Substitutions in a nanobody against a biotin carboxyl carrier protein

The surface covered by this nanobody was a patch of β-strand and adjoining loops on the biotin carboxyl carrier protein subunit of a bacterial acetyl-CoA carboxylase. It mixed hydrophobic side chains with glutamates and an arginine, and it took in both ends of the target chain. All structures and changes in binding described here were predicted by computation, and none was checked by measurement.

Target sequence: MATVEAHITGTIWTIEVQVGDTVEEGDTVAILESMKMEMPVEAEEAGTVVEILCETGQPVTEGQPLVRLA

Starting nanobody: EVQLVESGGGLVQPGGSLRLSCAASGFKFDALYMSWVRQAPGKGLEWVATIRYDGSEKYYVDSVKGRFTISRDNAKKSLYLQMNSLRAEDTAVYYCARILVRLGNLGTVENVDHRGQGTLVTVSS

Residues are numbered sequentially along each chain, without an antibody numbering scheme. In the starting binder's CDR1, Ala31 lay against target Met1 and made a backbone hydrogen bond to target Arg68, while Leu32 rested on target Val50. Tyr53 of CDR2 covered target Met1 and Arg68. In CDR3, Leu100 met target Val19 and Val50, and Val101 and Leu103 bonded backbone to backbone with the target strand from Val50 to Ile52. Each variant was made from the best design so far, the incumbent, and compared with it.

With A31D/Y33M, predicted binding went down sharply. In the binder's CDR1, Ala31 had fitted against target Met1, and Tyr33 had grazed target Glu51 and Arg68. The variant could not be placed reliably on the target, so its contacts were unknown and neither substitution could be blamed alone.

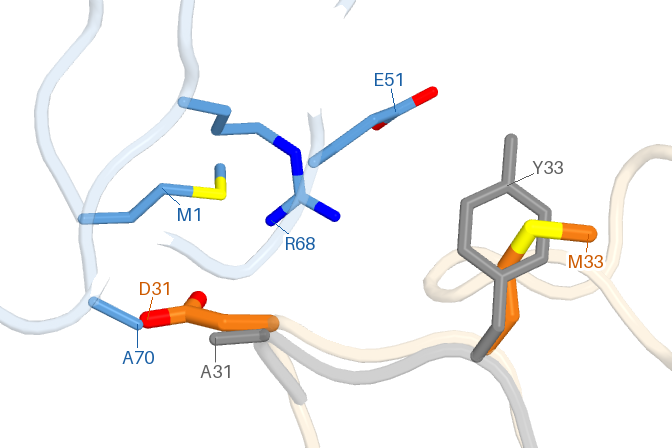
A31D/Y33M laid onto the earlier design's pose, with old side chains in gray, new ones in orange and target Met1, Glu51, Arg68 and Ala70 in blue. Dashes in these pictures mark polar contacts in a single prediction; the description keeps to bonds found in a majority of the models.

When Y53T was introduced, the computed verdict was severe impairment. The CDR2 tyrosine had leaned on target Met1 and Arg68, and with threonine no dependable binding arrangement emerged. An aromatic ring offers a broad face to methionine and arginine, which a short, branched side chain probably could not supply.

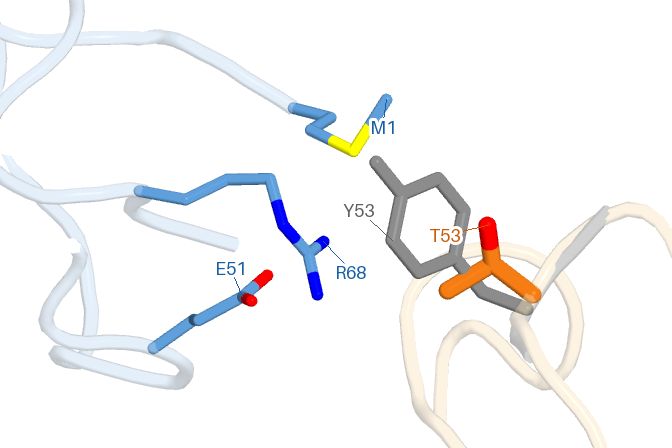
Y53T laid onto the earlier design's pose, near target Met1, Glu51 and Arg68.

Against the incumbent, Y33Q was predicted to leave the nanobody a much poorer binder. Its Tyr33 had only brushed target Glu51 and Arg68, yet the glutamine variant had no trustworthy position on the target. Such light contacts did not explain so large a loss, though the ring may have helped support the binder's own loops.

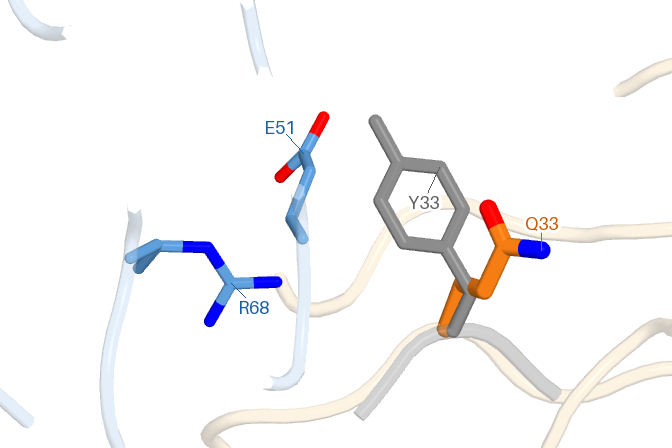
Y33Q superimposed on the earlier pose, beside target Glu51 and Arg68.

For K28E/Y33R, the modelled binding outlook was strongly negative. Both CDR1 residues had been at the fringe of the interface, Lys28 near target Met1 and Ala70, and Tyr33 near target Glu51 and Arg68. The new complex was too uncertain to read. Loss of the tyrosine was a plausible cause, given Y33Q, but this pair did not isolate it.

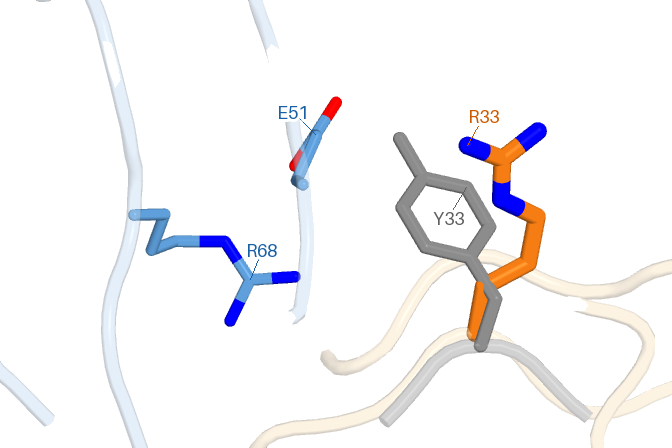
Y33R set onto the earlier pose, with target Glu51 and Arg68.

The K28E/L32F change increased the binder's predicted affinity for the target. Where Lys28 had hardly reached the target, Glu28 formed a hydrogen bond to the backbone of target Met1. Phe32 kept the leucine's contact with target Val50 and extended to Ala70. A carboxylate can accept a bond from a backbone nitrogen, and a ring can span more hydrophobic surface, so either or both may have helped. This variant became the incumbent.

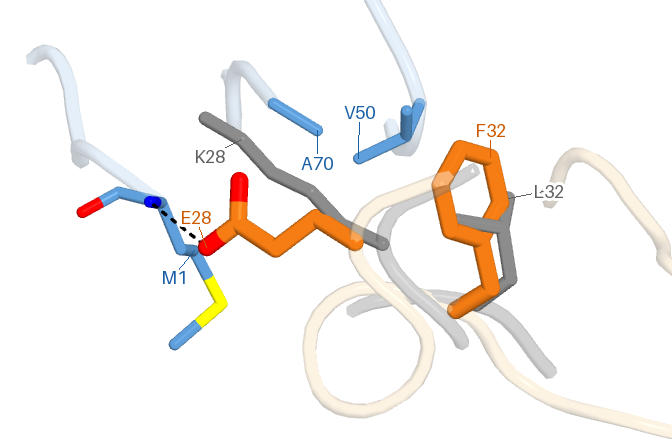
K28E/L32F with target Met1, Val50 and Ala70.

After F32M/V101F, the binder was expected to hold the target far more loosely than the incumbent did. Phe32 had bridged target Val50 and Ala70, while Val101 in CDR3 had paired with the target strand and lain against its Glu51. No reliable complex was obtained. Flexible methionine may have replaced the ring poorly, or the bulk at 101 may have hindered strand pairing.

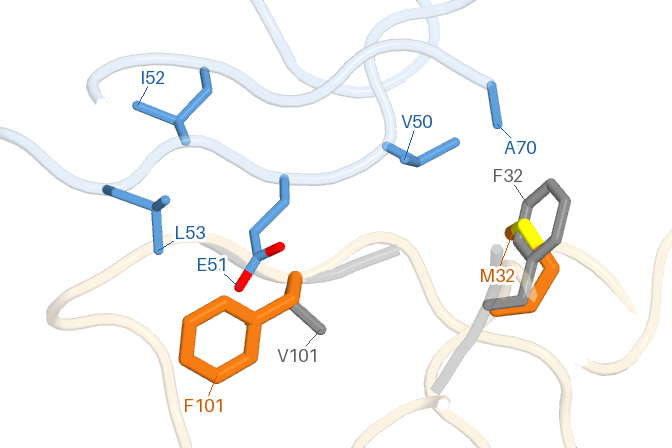
F32M/V101F with target Val50, Glu51, Ile52, Leu53 and Ala70.

With L106V, computed binding went up. Neither leucine nor valine at this CDR3 position kept up any contact with the target, so the contacts did not explain the gain. An effect on the shape of the loop was one possibility. The substitution was carried forward alongside K28E/L32F.

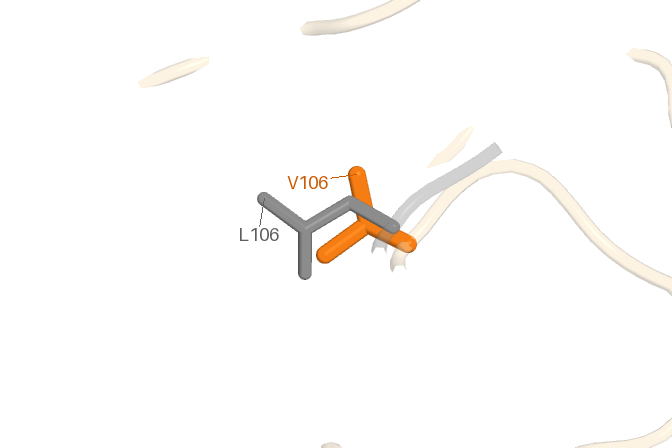
L106V, with no target residue close enough to be drawn.

Once E28F was introduced, the predicted verdict for binding was a large impairment. The binder's Glu28 had nestled against target Met1 and hydrogen-bonded to its backbone. Phe28 found no lasting contact, and the binder shifted on the target. A phenyl ring cannot replace that hydrogen bond, which suggested that the polar link helped to position CDR1.

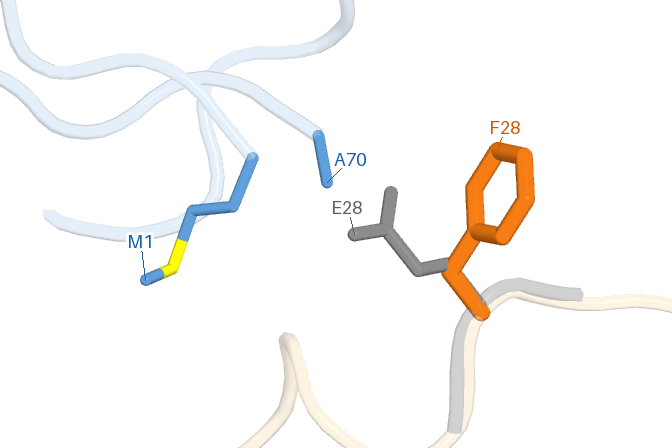
E28F with target Met1 and Ala70.

Compared with the incumbent, Y53D was predicted to make a poorer binder. Asp53 formed a salt bridge with target Arg68, in place of the tyrosine's packing against both Met1 and Arg68. Charged groups pay a price for shedding water, and here the charge pair apparently did not repay the loss of the ring.

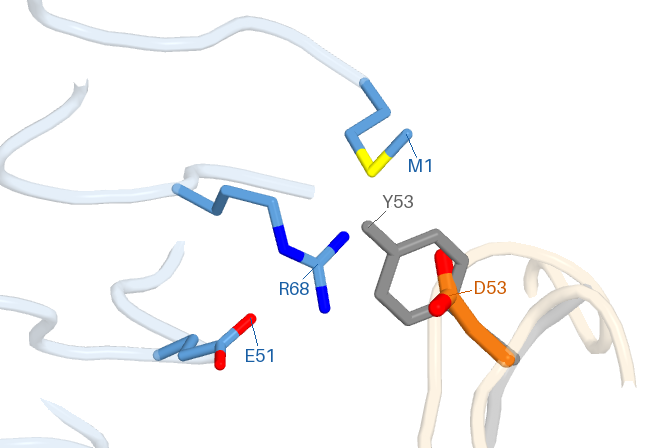
Y53D with target Met1, Glu51 and Arg68.

The computed outlook for F32L/Y53A was much weaker binding. The pair removed the binder's ring over target Val50 and Ala70 as well as the one over target Met1 and Arg68, and the variant had no convincing placement. Leu32 had been compatible with a defined complex in the starting design, so suspicion fell more on Ala53, without proof.

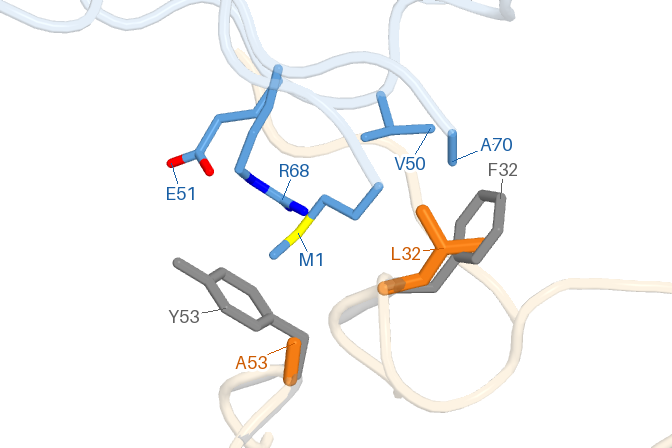
F32L/Y53A laid onto the earlier pose, with target Met1, Val50, Glu51, Arg68 and Ala70.

Within the binder, V101P greatly decreased the modelled affinity. Proline kept the contact with target Glu51 and the backbone bond to Ile52, but lost the bond to Val50, as fits a residue with no amide hydrogen to donate. In CDR1, Glu28 also lost its bond to target Met1, and Phe32 its contact with target Ala70. Disturbed strand pairing seemed to unsettle other parts of the interface.

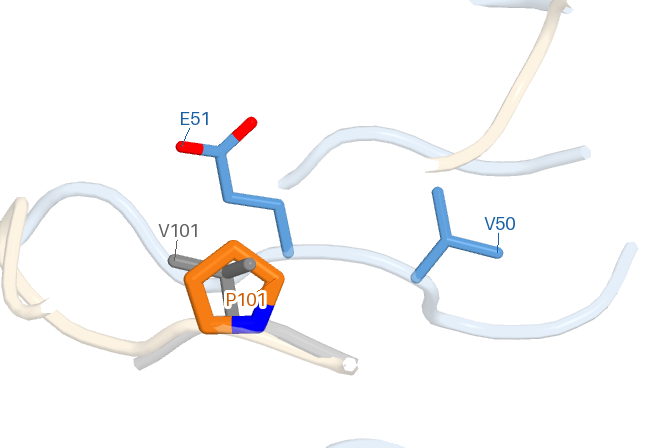
V101P with target Val50 and Glu51.

After F32R/R102A, the predicted hold on the target was much looser than the incumbent's. The binder's Phe32 had covered target Val50 and Ala70, and Arg102 in CDR3 had lain along target Ile52. The variant's contacts could not be established. Putting a charge on the hydrophobic patch was a likely cost, although its effect could not be separated from that of shortening residue 102.

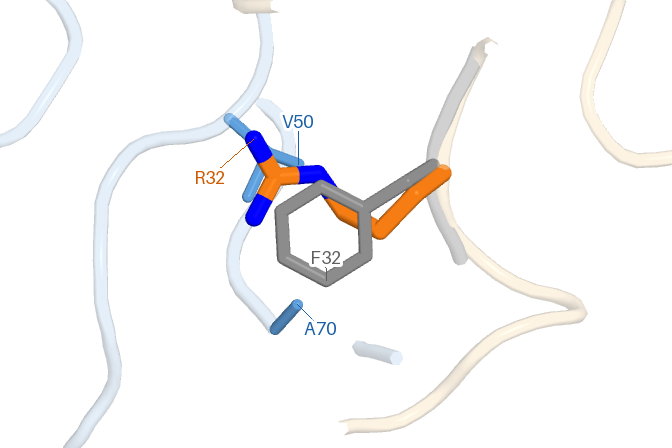
F32R superimposed on the earlier pose, with target Val50 and Ala70.

With Y33I/R102I, predicted binding fell steeply. Ile33 skimmed target Glu51 and Arg68 as the tyrosine had, while residue 102 switched from target Ile52 to Val19. Elsewhere, binder Ala31 reached target Ala70, and binder Arg52 gained a salt bridge to target Glu51 but came close to the like charge of target Arg68. That repulsion or the missing tyrosine may have outweighed the added contacts.

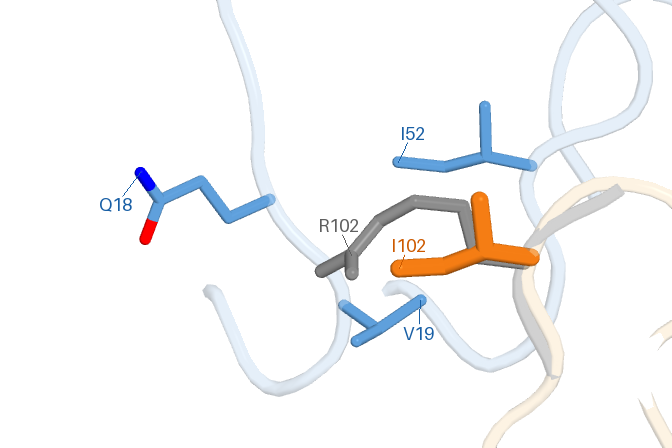
R102I with target Gln18, Val19 and Ile52.

When A31Y/F32T was introduced, the modelled verdict was heavy impairment of binding. The binder's small Ala31 had sat close to target Met1 and Arg68, next to the large Phe32 on target Val50 and Ala70. Reversing that pattern of sizes gave no credible complex, perhaps through crowding at 31, lost packing at 32, or both.

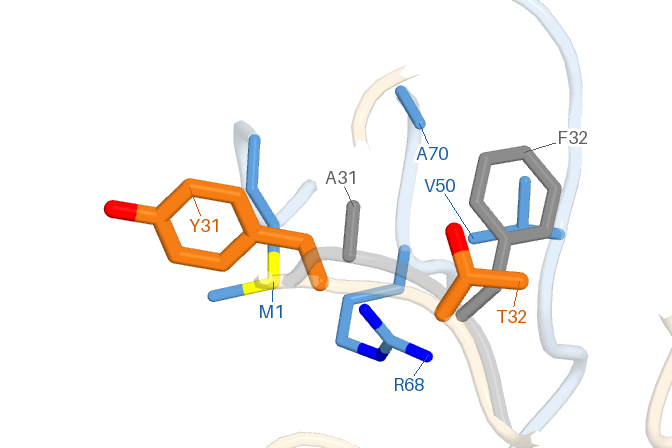
A31Y/F32T set onto the earlier pose, with target Met1, Val50, Arg68 and Ala70.

Against the incumbent, R102N was predicted to leave the nanobody a better binder. Arg102 had rested on target Ile52, whereas Asn102 only grazed Val19 and Ile52. Over in CDR1, however, binder Tyr33 gained a hydrogen bond to target Glu51. The smaller polar residue may have let the loops settle so that this bond could form. R102N joined the substitutions carried forward.

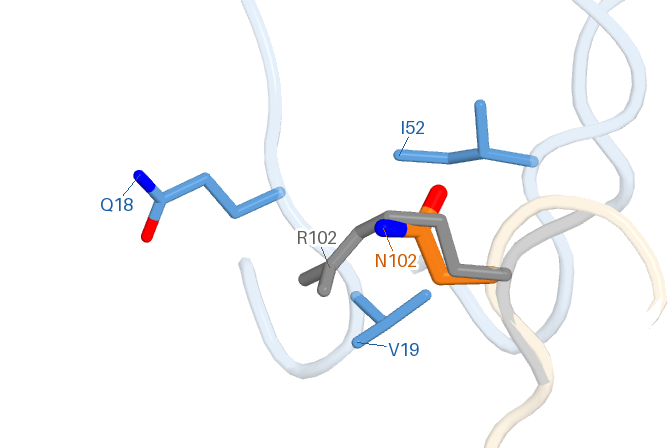
R102N with target Gln18, Val19 and Ile52.

For Y33N/V101R, the predicted binding outlook was very unfavorable. Both of the replaced binder residues had touched target Glu51, with Tyr33 hydrogen-bonding to it and Val101 bonding to the backbone on either side. Arginine might look a natural partner for that glutamate, but no well-defined complex resulted. Asparagine may have been too short to replace the tyrosine, or arginine may have fitted badly beside the strand.

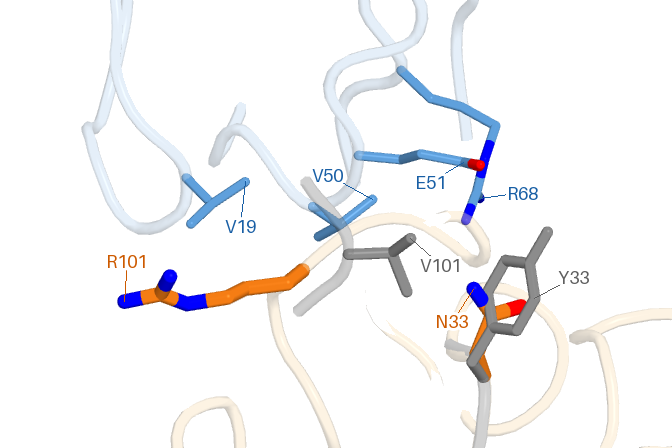
Y33N/V101R laid onto the earlier pose, with target Val19, Val50, Glu51 and Arg68.

The F32V/L103E change lowered the binder's computed affinity by a wide margin. Phe32 had spanned target Val50 and Ala70, and Leu103 in CDR3 had bonded to the backbone of target Ile52 while lying against Cys54 and Glu55. The variant could not be positioned with confidence. Valine has less reach than phenylalanine, and Glu103 would probably have faced the like charge of target Glu55, so both were plausible liabilities.

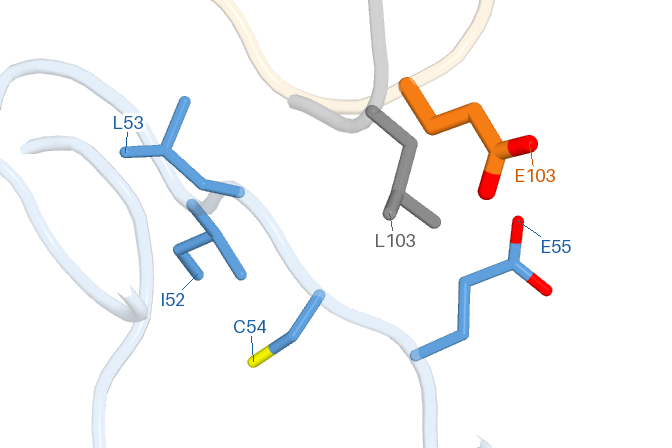
L103E with target Ile52, Leu53, Cys54 and Glu55.

After D30F, the binder was expected to hold the target about as tightly as the incumbent did. Asp30 in CDR1 had made no persistent contact, and Phe30 merely brushed target Met1. The position seemed too peripheral for even this large change in chemistry to matter, and the incumbent was kept.

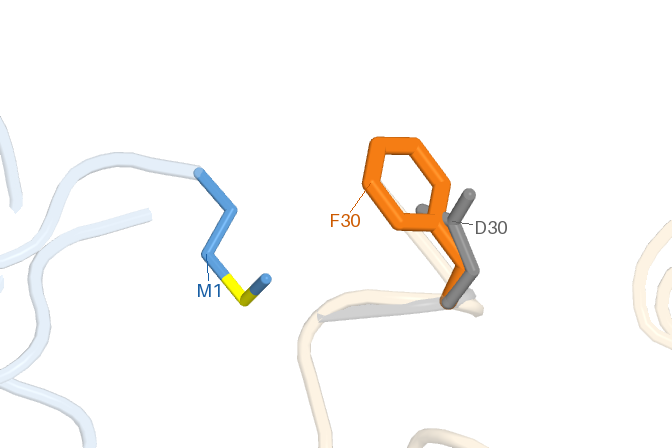
D30F with target Met1.

With A31V, modelled binding dropped a long way. Val31 kept the contact with target Met1 and the backbone hydrogen bond to target Arg68, and it added a contact with target Ala70. However, binder Glu28 lost its hydrogen bond to the Met1 backbone. The extra methyl groups probably wedged into a space that suited alanine and displaced the neighboring polar link.

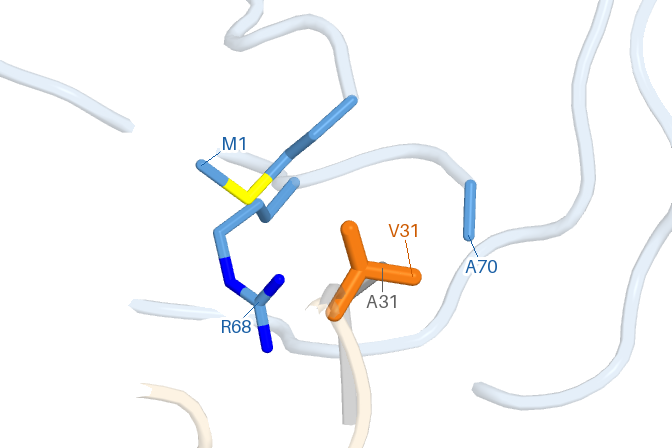
A31V with target Met1, Arg68 and Ala70.

The best design overall carried K28E/L32F/R102N/L106V. It was predicted to bind far better than the starting nanobody, and its interface was modelled with confidence.

Final nanobody: EVQLVESGGGLVQPGGSLRLSCAASGFEFDAFYMSWVRQAPGKGLEWVATIRYDGSEKYYVDSVKGRFTISRDNAKKSLYLQMNSLRAEDTAVYYCARILVNLGNVGTVENVDHRGQGTLVTVSS

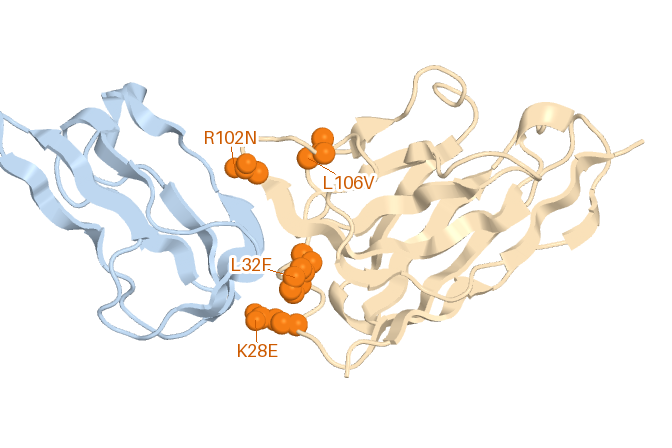
The whole final complex, with the target in pale blue, the binder in pale orange and the side chains that differ from the start as orange spheres.

The predictions favored a binder that paired its CDR3 backbone with the target strand from Val50 to Ile52 and lined that pairing with aliphatic side chains. Binder Leu100, which was never varied, covered target Val19 and Val50, Val101 offered a free backbone amide, and Leu103 lay against target Cys54 and Glu55. In the same loop, asparagine was preferred to arginine at 102 and valine to leucine at 106, apparently for indirect reasons.

In CDR1 and CDR2, the favored pattern was a hydrogen-bond acceptor such as glutamate at 28 for the backbone of target Met1, a small alanine at 31, and aromatic rings at 32, 33 and 53. Phe32 served target Val50 and Ala70, Tyr33 served target Glu51, and Tyr53 served target Met1 and Arg68. Every variant that removed one of those rings was predicted to bind less well. The predictions also argued against phenylalanine at 28, extra bulk at 31 and proline at 101, and, less directly because they came in paired substitutions, against large residues at 101 and charges at 32 or 103. A new salt bridge or an added contact was a poor trade when it cost an aromatic ring or a hydrogen bond to the target's backbone.